User: The target is an mRNA interferase from Caulobacter sp. BK020, possibly just one domain of it, and the binder is a nanobody, numbered sequentially along its chain.

Target: MVTGGDVARGEVWLANFDPTIGREIQKTRPCVIVSPNELNTTVRTLLVVPMTTKGWVTSFRVPVVFNGKDGLLVPDQMRSIDRRRLRKKLGALAADELETLLGVVRTIFET

Starting nanobody: DVQLVESGGGLVQPGGSLRLSCAASESSISSKLMAWYRQGPGEQRELVAVIYPSGDTGYADSVKGRFTISRDNAKNMVYLLMSNLRPEDTAVYYCNRSVNSPWGQGTQVTVSS

Modelled complex:
């Protein structure tokens, strides 16, 4: 189980997403921490964006290569999770990758 | 640092085809994912297609089946073959090597009857 004190925005963690409904991402999958560090140090829940190895490209999804593997960040399935769902730190996005992801997240919420 | 120049845009009738090119210089693109984005009038820039270093590709739903991304690593080029074009495909098209800044000038595609 993962402690609450060592999670930062931009880090990639393996996390358990079960149970889910419908076409939501299921099982244990990589995800990117997108909640700000101020929140990450004070509350138990985290905002995360799942990563999939293959998938449906949409205008809001962000292709990446992570740890030598093709991947796709899925901001449209961003969710709040309890940090106890985190299993293993896999690394972190490069700063420019994180900035692009956060830009897309902002765009999803623009009116 | 890689420099990217888009070309091949133009005015085309609905149902028509265009092939966009993205010329890279300074550095090889063979180990990089490459992508095409577009920005329509008054819209946000959106991902259209991606090609990974593995050769795998991905497409936005709005263009799947009509657009094909490809690359020629020997020429350091990325292409977007657009067919069965529709008025909603009207946009400035940009290529990018994943998350790089700054964006180039882009190439205008206009689809009108």
């Amino acid at each position: 189980m993962v402690t609450g004190g060592d999670v930062a925005r931009g880090e990639v963690w393996l996390a358990n997403f079960d149970p889910t409904i419908g076409r939501e991402i299921q099982k244990t999958r990589p995800c990117v921490i997108v909640s700000p560090n101020e929140l990450n140090t004070t509350v138990r829940t985290l905002l995360v964006v799942p990563m999939t190895t293959k998938g449906w490209v949409t205008s809001f999804r962000v292709p990446v290569v992570f740890n030598g593997k093709d991947g796709l960040l899925v901001p449209d399935q961003m969710r709040s999770i309890d940090r106890r769902r985190l299993r293993k730190k896999l690394g972190a996005l490069a700063a420019d990758e994180l900035e692009t992801l956060l830009g897309v997240v902002r765009t999803i919420f623009e009116t | 640092d890689v420099q990217l120049v888009e070309s091949g845009g133009g005015l085309v009738q609905p149902g028509g085809s265009l092939r966009l090119s993205c010329a890279a210089s300074e550095s090889s693109i063979s180990s990089k994912l490459m992508a095409w984005y577009r920005q329509g009038p008054g819209e946000q820039r959106e991902l259209v297609a991606v090609i990974y270093p593995s050769g795998d590709t991905g497409y936005a739903d709005s263009v799947k089946g009509r657009f094909t991304i490809s690359r020629d690593n020997a020429k350091n080029m990325v292409y977007l073959l657009m067919s069965n074009l529709r008025p909603e495909d009207t946009a400035v098209y940009y290529c990018n090597r994943s998350v790089n800044s700054p964006w180039g000038q882009g190439t205008q595609v206009t689809v009108s009857s």

How does the starting design sit?

Reply: The prediction cannot place it reliably on the target. All structures and binding outcomes here are computed, not measured.

User: What happens with Tyr52Trp, in the binder's CDR2?

Reply: Tyr52 has no dependable contacts, since the placement is uncertain. The variant is predicted to bind better and becomes the running best. Trp52 packs against target Pro63 and Asp70 and hydrogen-bonds to the backbone of target Val64 and Gly71. Its broad ring, which includes a hydrogen-bond donor, probably gives the nanobody an anchor.

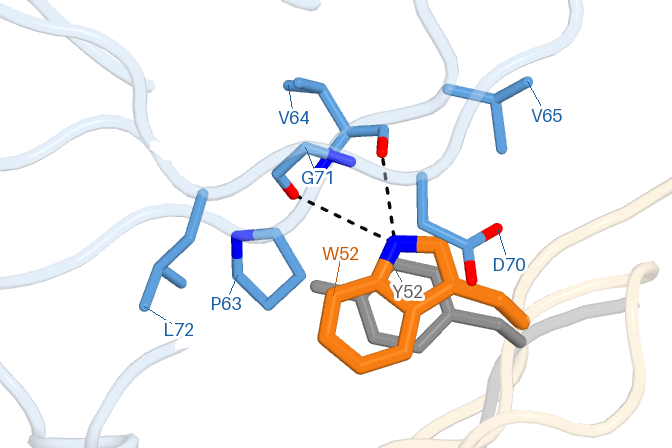
Tyr52Trp near target Pro63, Val64, Asp70 and Gly71, with the old side chain gray, the new one orange and target residues blue. Only one of the repeated predictions is pictured each time, with dashes for its possible hydrogen bonds; some don't hold up in repeat predictions, and the text doesn't count them.

User: Gly58, also in CDR2, just grazes target Val57. What about Gly58Asp?

Reply: It underperforms in silico, so Gly58 stays. The complex loses its well-defined arrangement, perhaps because a charged side chain is hard to accommodate beside a hydrophobic valine.

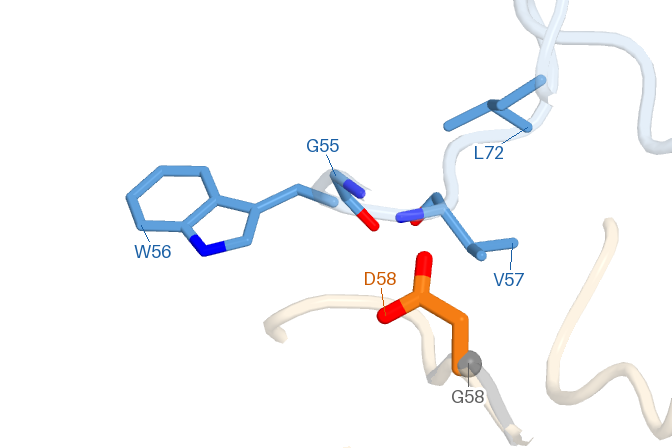
Gly58Asp laid onto the earlier design's pose, near target Gly55, Trp56, Val57 and Leu72.

User: Leu33 in CDR1 rests on target Pro63, Val64 and Val65, while Asp56 in CDR2 lies near target Asp70. How do Leu33Ile and Asp56Asn fare together?

Reply: The pair is predicted to be advantageous, and both join the running best. Ile33 covers the same three residues, and Asn56 hydrogen-bonds to target Asp70, though Trp52 loses its bond to target Gly71. Replacing a repulsion between two acids with a hydrogen bond could explain the gain, but this variant cannot separate the substitutions.

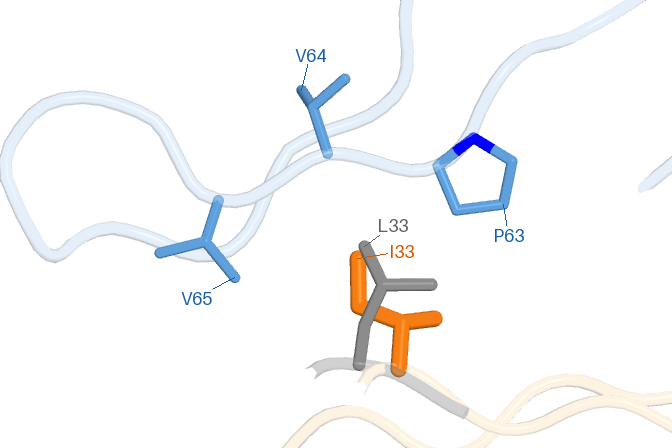
Leu33Ile beside target Pro63, Val64 and Val65.

User: And Ile33Leu alone, on that same patch?

Reply: Predicted binding is essentially unchanged, and the running best keeps Ile33. Leu33 touches the same residues; Trp52 regains its bond to target Gly71, while binder Leu47 leaves target Thr58. Either aliphatic side chain seems to serve, which points to Asn56 as the source of the previous gain.

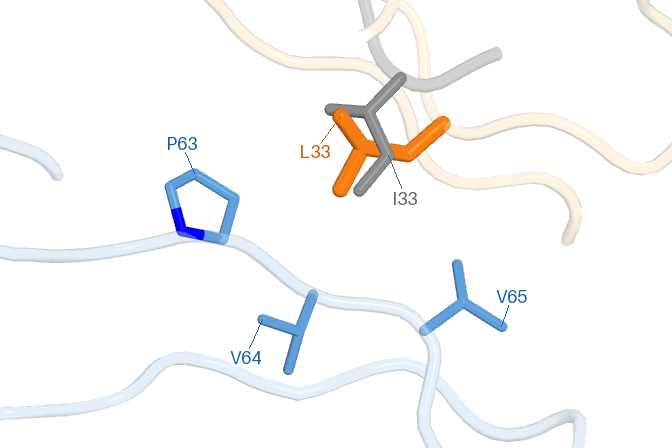
Ile33Leu beside target Pro63, Val64 and Val65.

User: Ser54 in CDR2 hydrogen-bonds to target Asp70, and Gly58 brushes target Val57. What do Ser54Lys and Gly58Ala do?

Reply: This variant is predicted to bind worse, and neither substitution is kept. Lys54 bonds to the backbone of target Gly68 instead of pairing with Asp70, and Ala58 still only brushes Val57. The cost could come from the lost serine bond, the added methyl group, or both.

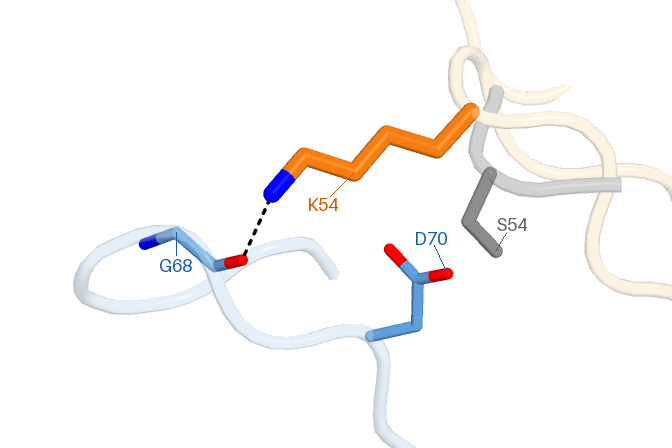
Ser54Lys near target Gly68 and Asp70.

User: In CDR3, Val99 makes only glancing contact with target Thr100. What about Val99Pro?

Reply: Proline outperforms valine in silico and is carried forward. Pro99 packs against Thr100, which lies in a target helix. Its ring restricts the backbone and may hold the loop in a shape that suits this contact.

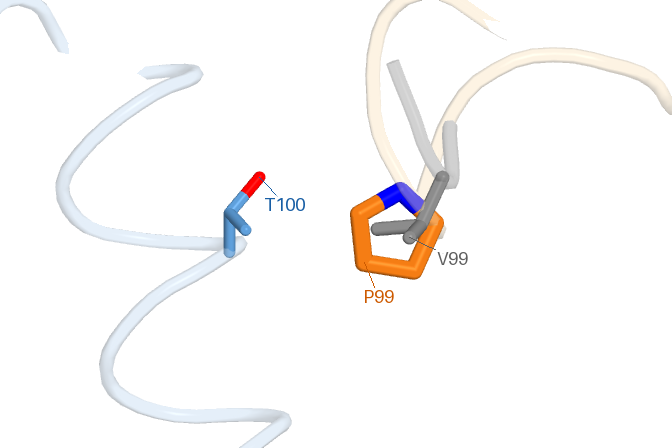
Val99Pro beside target Thr100.

User: Its neighbor Ser98 also skims target Thr100. How does Ser98Tyr do?

Reply: The variant is predicted to bind better, making it the running best. Tyr98 lies against target Val62 and Pro63, while binder Asn100 gives up a hydrogen bond to target Thr100. Covering more of the hydrophobic strand apparently outweighs that loss.

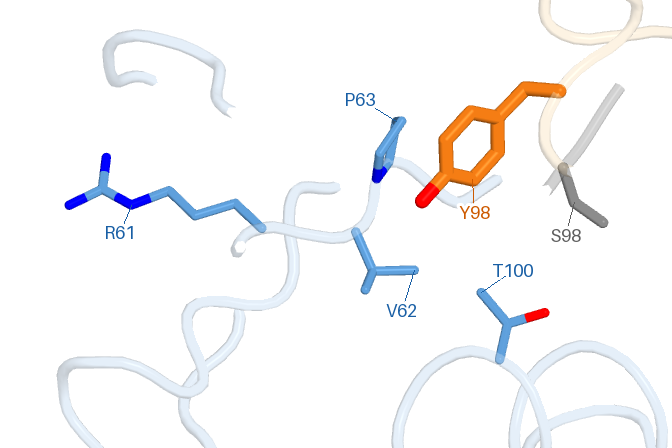
Ser98Tyr near target Arg61, Val62, Pro63 and Thr100.

User: Ile33 sits on target Pro63, Val64 and Val65. What does Ile33Tyr do there?

Reply: The substitution is predicted to be damaging, so Ile33 remains. Tyr33 keeps those contacts and adds a hydrogen bond to the Val65 backbone. However, binder Pro53 comes off target Val65, and Tyr98 comes off target Val62. The larger ring probably disturbs its neighbors' packing more than one bond can repay.

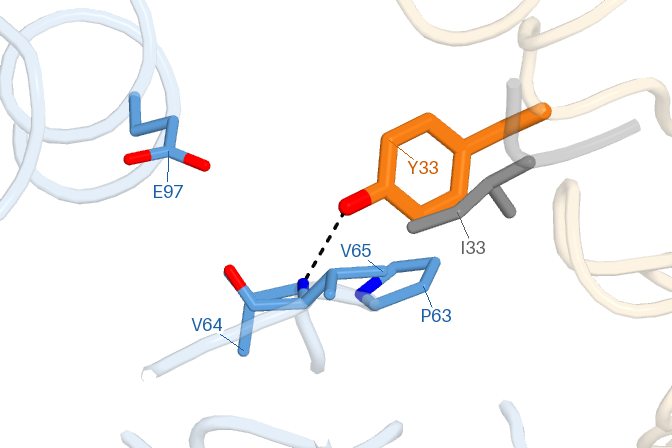
Ile33Tyr near target Pro63, Val64, Val65 and Glu97.

User: Val50 in CDR2 packs against target Val57 and Pro63, and Tyr98 against target Val62 and Pro63. What about Val50Ser with Tyr98Phe?

Reply: Predicted binding is far worse, and both are dropped. Ser50 hardly reaches either partner, and Phe98 retains only Pro63, although Pro99 picks up target Asp96. A small polar residue likely leaves a gap in the hydrophobic contact, but the loss cannot be assigned to either substitution alone.

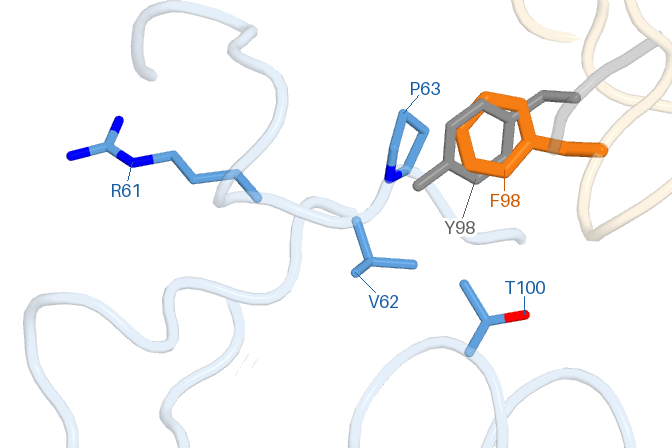
Tyr98Phe near target Arg61, Val62, Pro63 and Thr100.

User: How does Gly58Tyr fare, given the glycine's light touch on target Val57?

Reply: It underperforms badly in silico and is not kept. Tyr58 packs against target Val57 and Thr58, but the nanobody shifts. Binder Leu47 loses both of those residues, and Val50 loses Val57. The ring appears to gain its contacts by displacing existing ones.

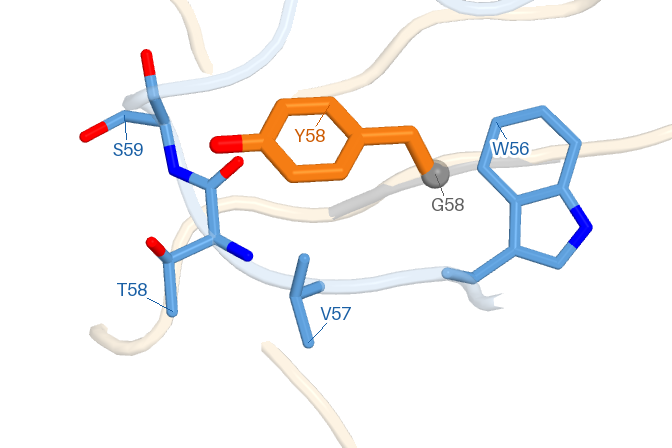
Gly58Tyr with the old binder laid onto the new pose, near target Trp56, Val57, Thr58 and Ser59.

User: Pro53 in CDR2 rests on target Val65, and Tyr98 on target Val62 and Pro63. What happens with Pro53Lys and Tyr98Ile?

Reply: Together they are predicted to bind worse, so the running best stands. Lys53 finds no stable partner, and Ile98 touches only Pro63. New contacts form from Leu47 to target Pro63, Trp52 to target Leu72 and Pro99 to target Asp96. These seem not to compensate for uncovering the two valines, though each substitution's share is unknown.

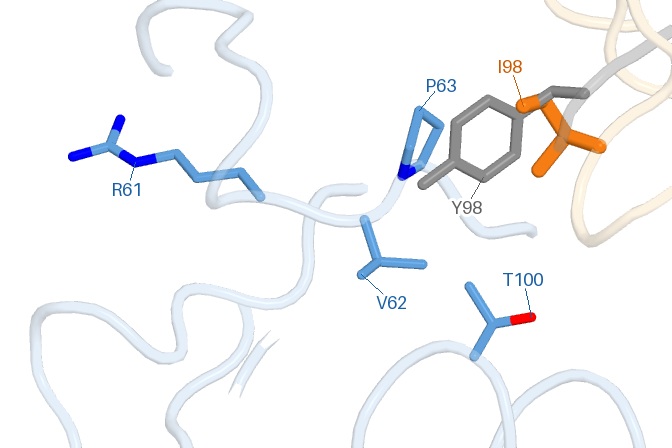
Tyr98Ile near target Arg61, Val62, Pro63 and Thr100.

User: Tyr59 in CDR2 forms a backbone-to-backbone hydrogen bond with target Val57. What about Tyr59Phe?

Reply: It is predicted to be tolerated, with no clear gain, and Tyr59 stays. Phe59 makes the same bond. Because that contact uses the main chain, the hydroxyl probably matters little.

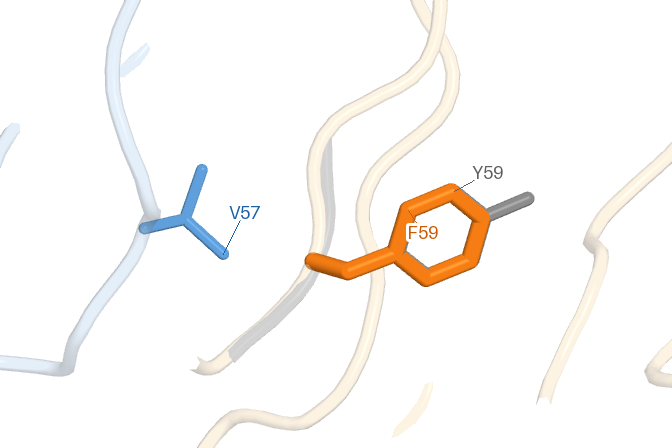
Tyr59Phe beside target Val57.

User: Ser54 and Asn56 both hydrogen-bond to target Asp70. What do Ser54Tyr and Asn56Asp do?

Reply: The variant performs about equally in silico and is not carried forward. Tyr54 spreads over target Val65, Gly68, Lys69 and Asp70, and binder positions 54, 55 and 56 all bond to Asp70 through their backbone. Trp52 gains packing on target Gly71 and Leu72. Against that, Asp56 presses a like charge against Asp70, and binder Asp61 loses target Trp56. The gains and losses may cancel.

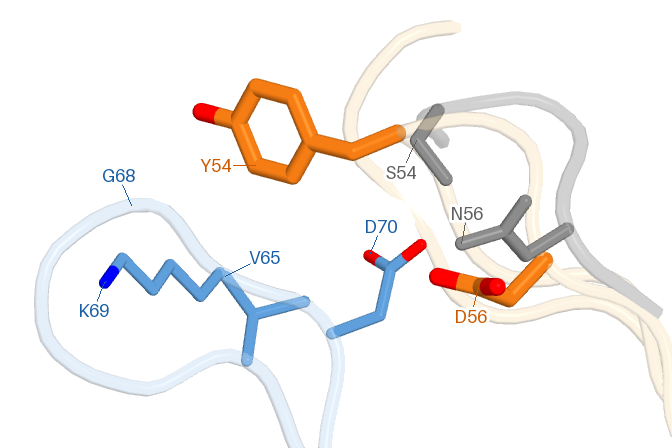
Ser54Tyr and Asn56Asp near target Val65, Gly68, Lys69 and Asp70.

User: With Tyr98 lying across target Val62 and Pro63, how does Tyr98Met do alone?

Reply: Methionine is predicted to bind worse, so the tyrosine is retained. Met98 contacts Pro63 but not Val62, while Pro99 gains target Asp96. As a single substitution, it suggests that tyrosine's span across both strand residues matters in itself.

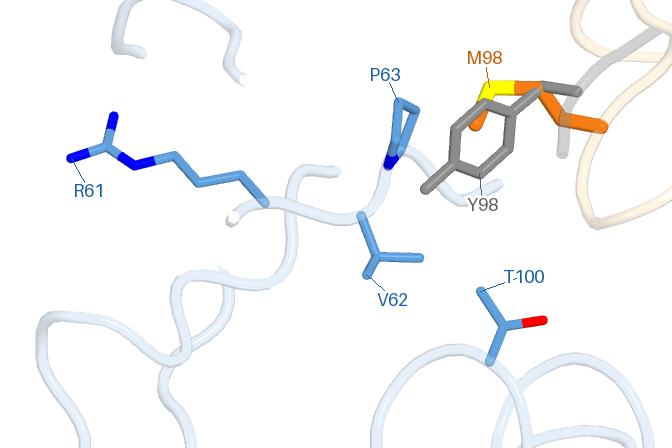
Tyr98Met near target Arg61, Val62, Pro63 and Thr100.

User: And Tyr98Leu, at the same spot?

Reply: The substitution is predicted to be damaging and is set aside. Leu98 holds only Pro63, even as Pro99 adds target Asp96 and Glu97. Phenylalanine, isoleucine, methionine and leucine all miss Val62, so hydrophobicity alone seems insufficient without tyrosine's length and shape.

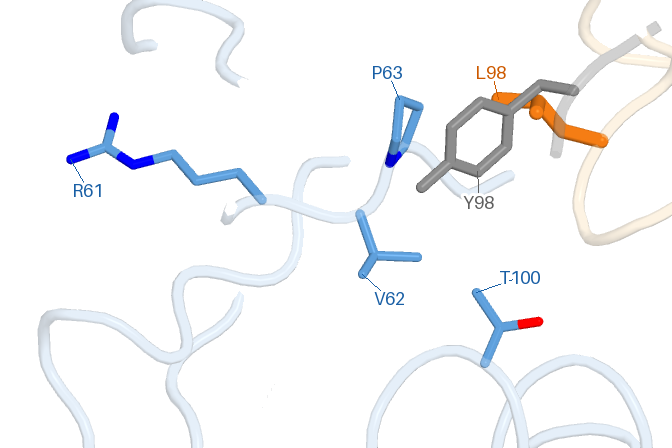
Tyr98Leu near target Arg61, Val62, Pro63 and Thr100.

User: What about Gly58Phe, where the glycine grazes target Val57?

Reply: The variant is predicted to bind far worse, and Gly58 remains. Phe58 packs against target Val57 and Thr58, and Trp52 gains Val57, but Leu47 and Val50 lose the same contacts as with tyrosine. That implicates the ring's bulk more than the hydroxyl. Every variant with a side chain here underperforms, suggesting little spare room, though alanine appears only alongside Ser54Lys.

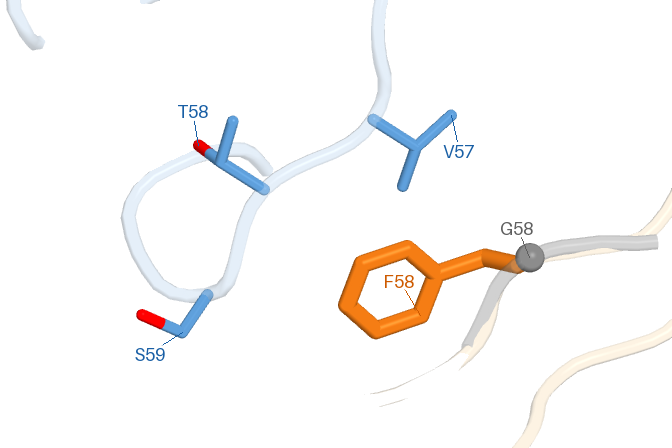
Gly58Phe with the old binder laid onto the new pose, near target Val57, Thr58 and Ser59.

User: Which design is best overall?

Reply: The one carrying Leu33Ile, Tyr52Trp, Asp56Asn, Ser98Tyr and Val99Pro. It is predicted to bind far better than the start, with a confidently modelled interface.

Final nanobody: DVQLVESGGGLVQPGGSLRLSCAASESSISSKIMAWYRQGPGEQRELVAVIWPSGNTGYADSVKGRFTISRDNAKNMVYLLMSNLRPEDTAVYYCNRYPNSPWGQGTQVTVSS

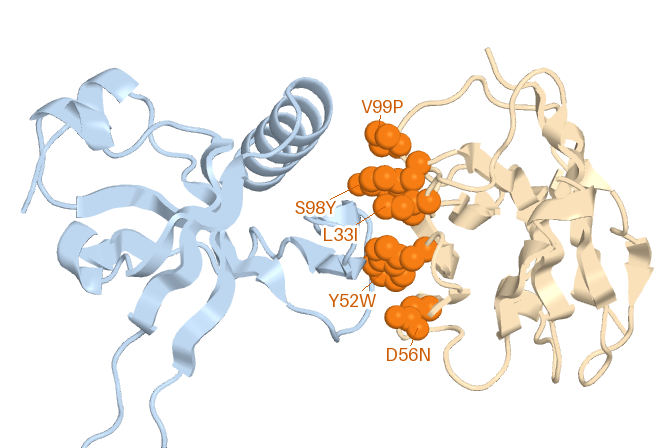
The whole final complex, with the target pale blue, the binder pale orange and the side chains that differ from the start as orange spheres.

User: What does this target want from a binder?

Reply: The predictions favor close hydrophobic cover of the target strand from Val62 to Val65. On the binder, that means isoleucine or leucine at 33, tryptophan at 52, which also bonds to the target backbone, and tyrosine at 98. Val50 and Pro53 complete this cover, though they are changed only in pairs with other substitutions. Proline at 99 suits the helix at target Thr100.

At target Asp70, the predictions favor neutral hydrogen-bond donors such as Ser54 and Asn56, although Tyr54 with Asp56 does about as well. The target loop from Trp56 to Thr58 is held by framework residues Leu47 and Asp61, by Val50 and by the backbone of position 59, with glycine preferred at 58.

The changes to avoid, by these predictions, are bulk or negative charge at 58, tyrosine at 33, shorter replacements for Tyr98, and an acid at 56 without compensating contacts.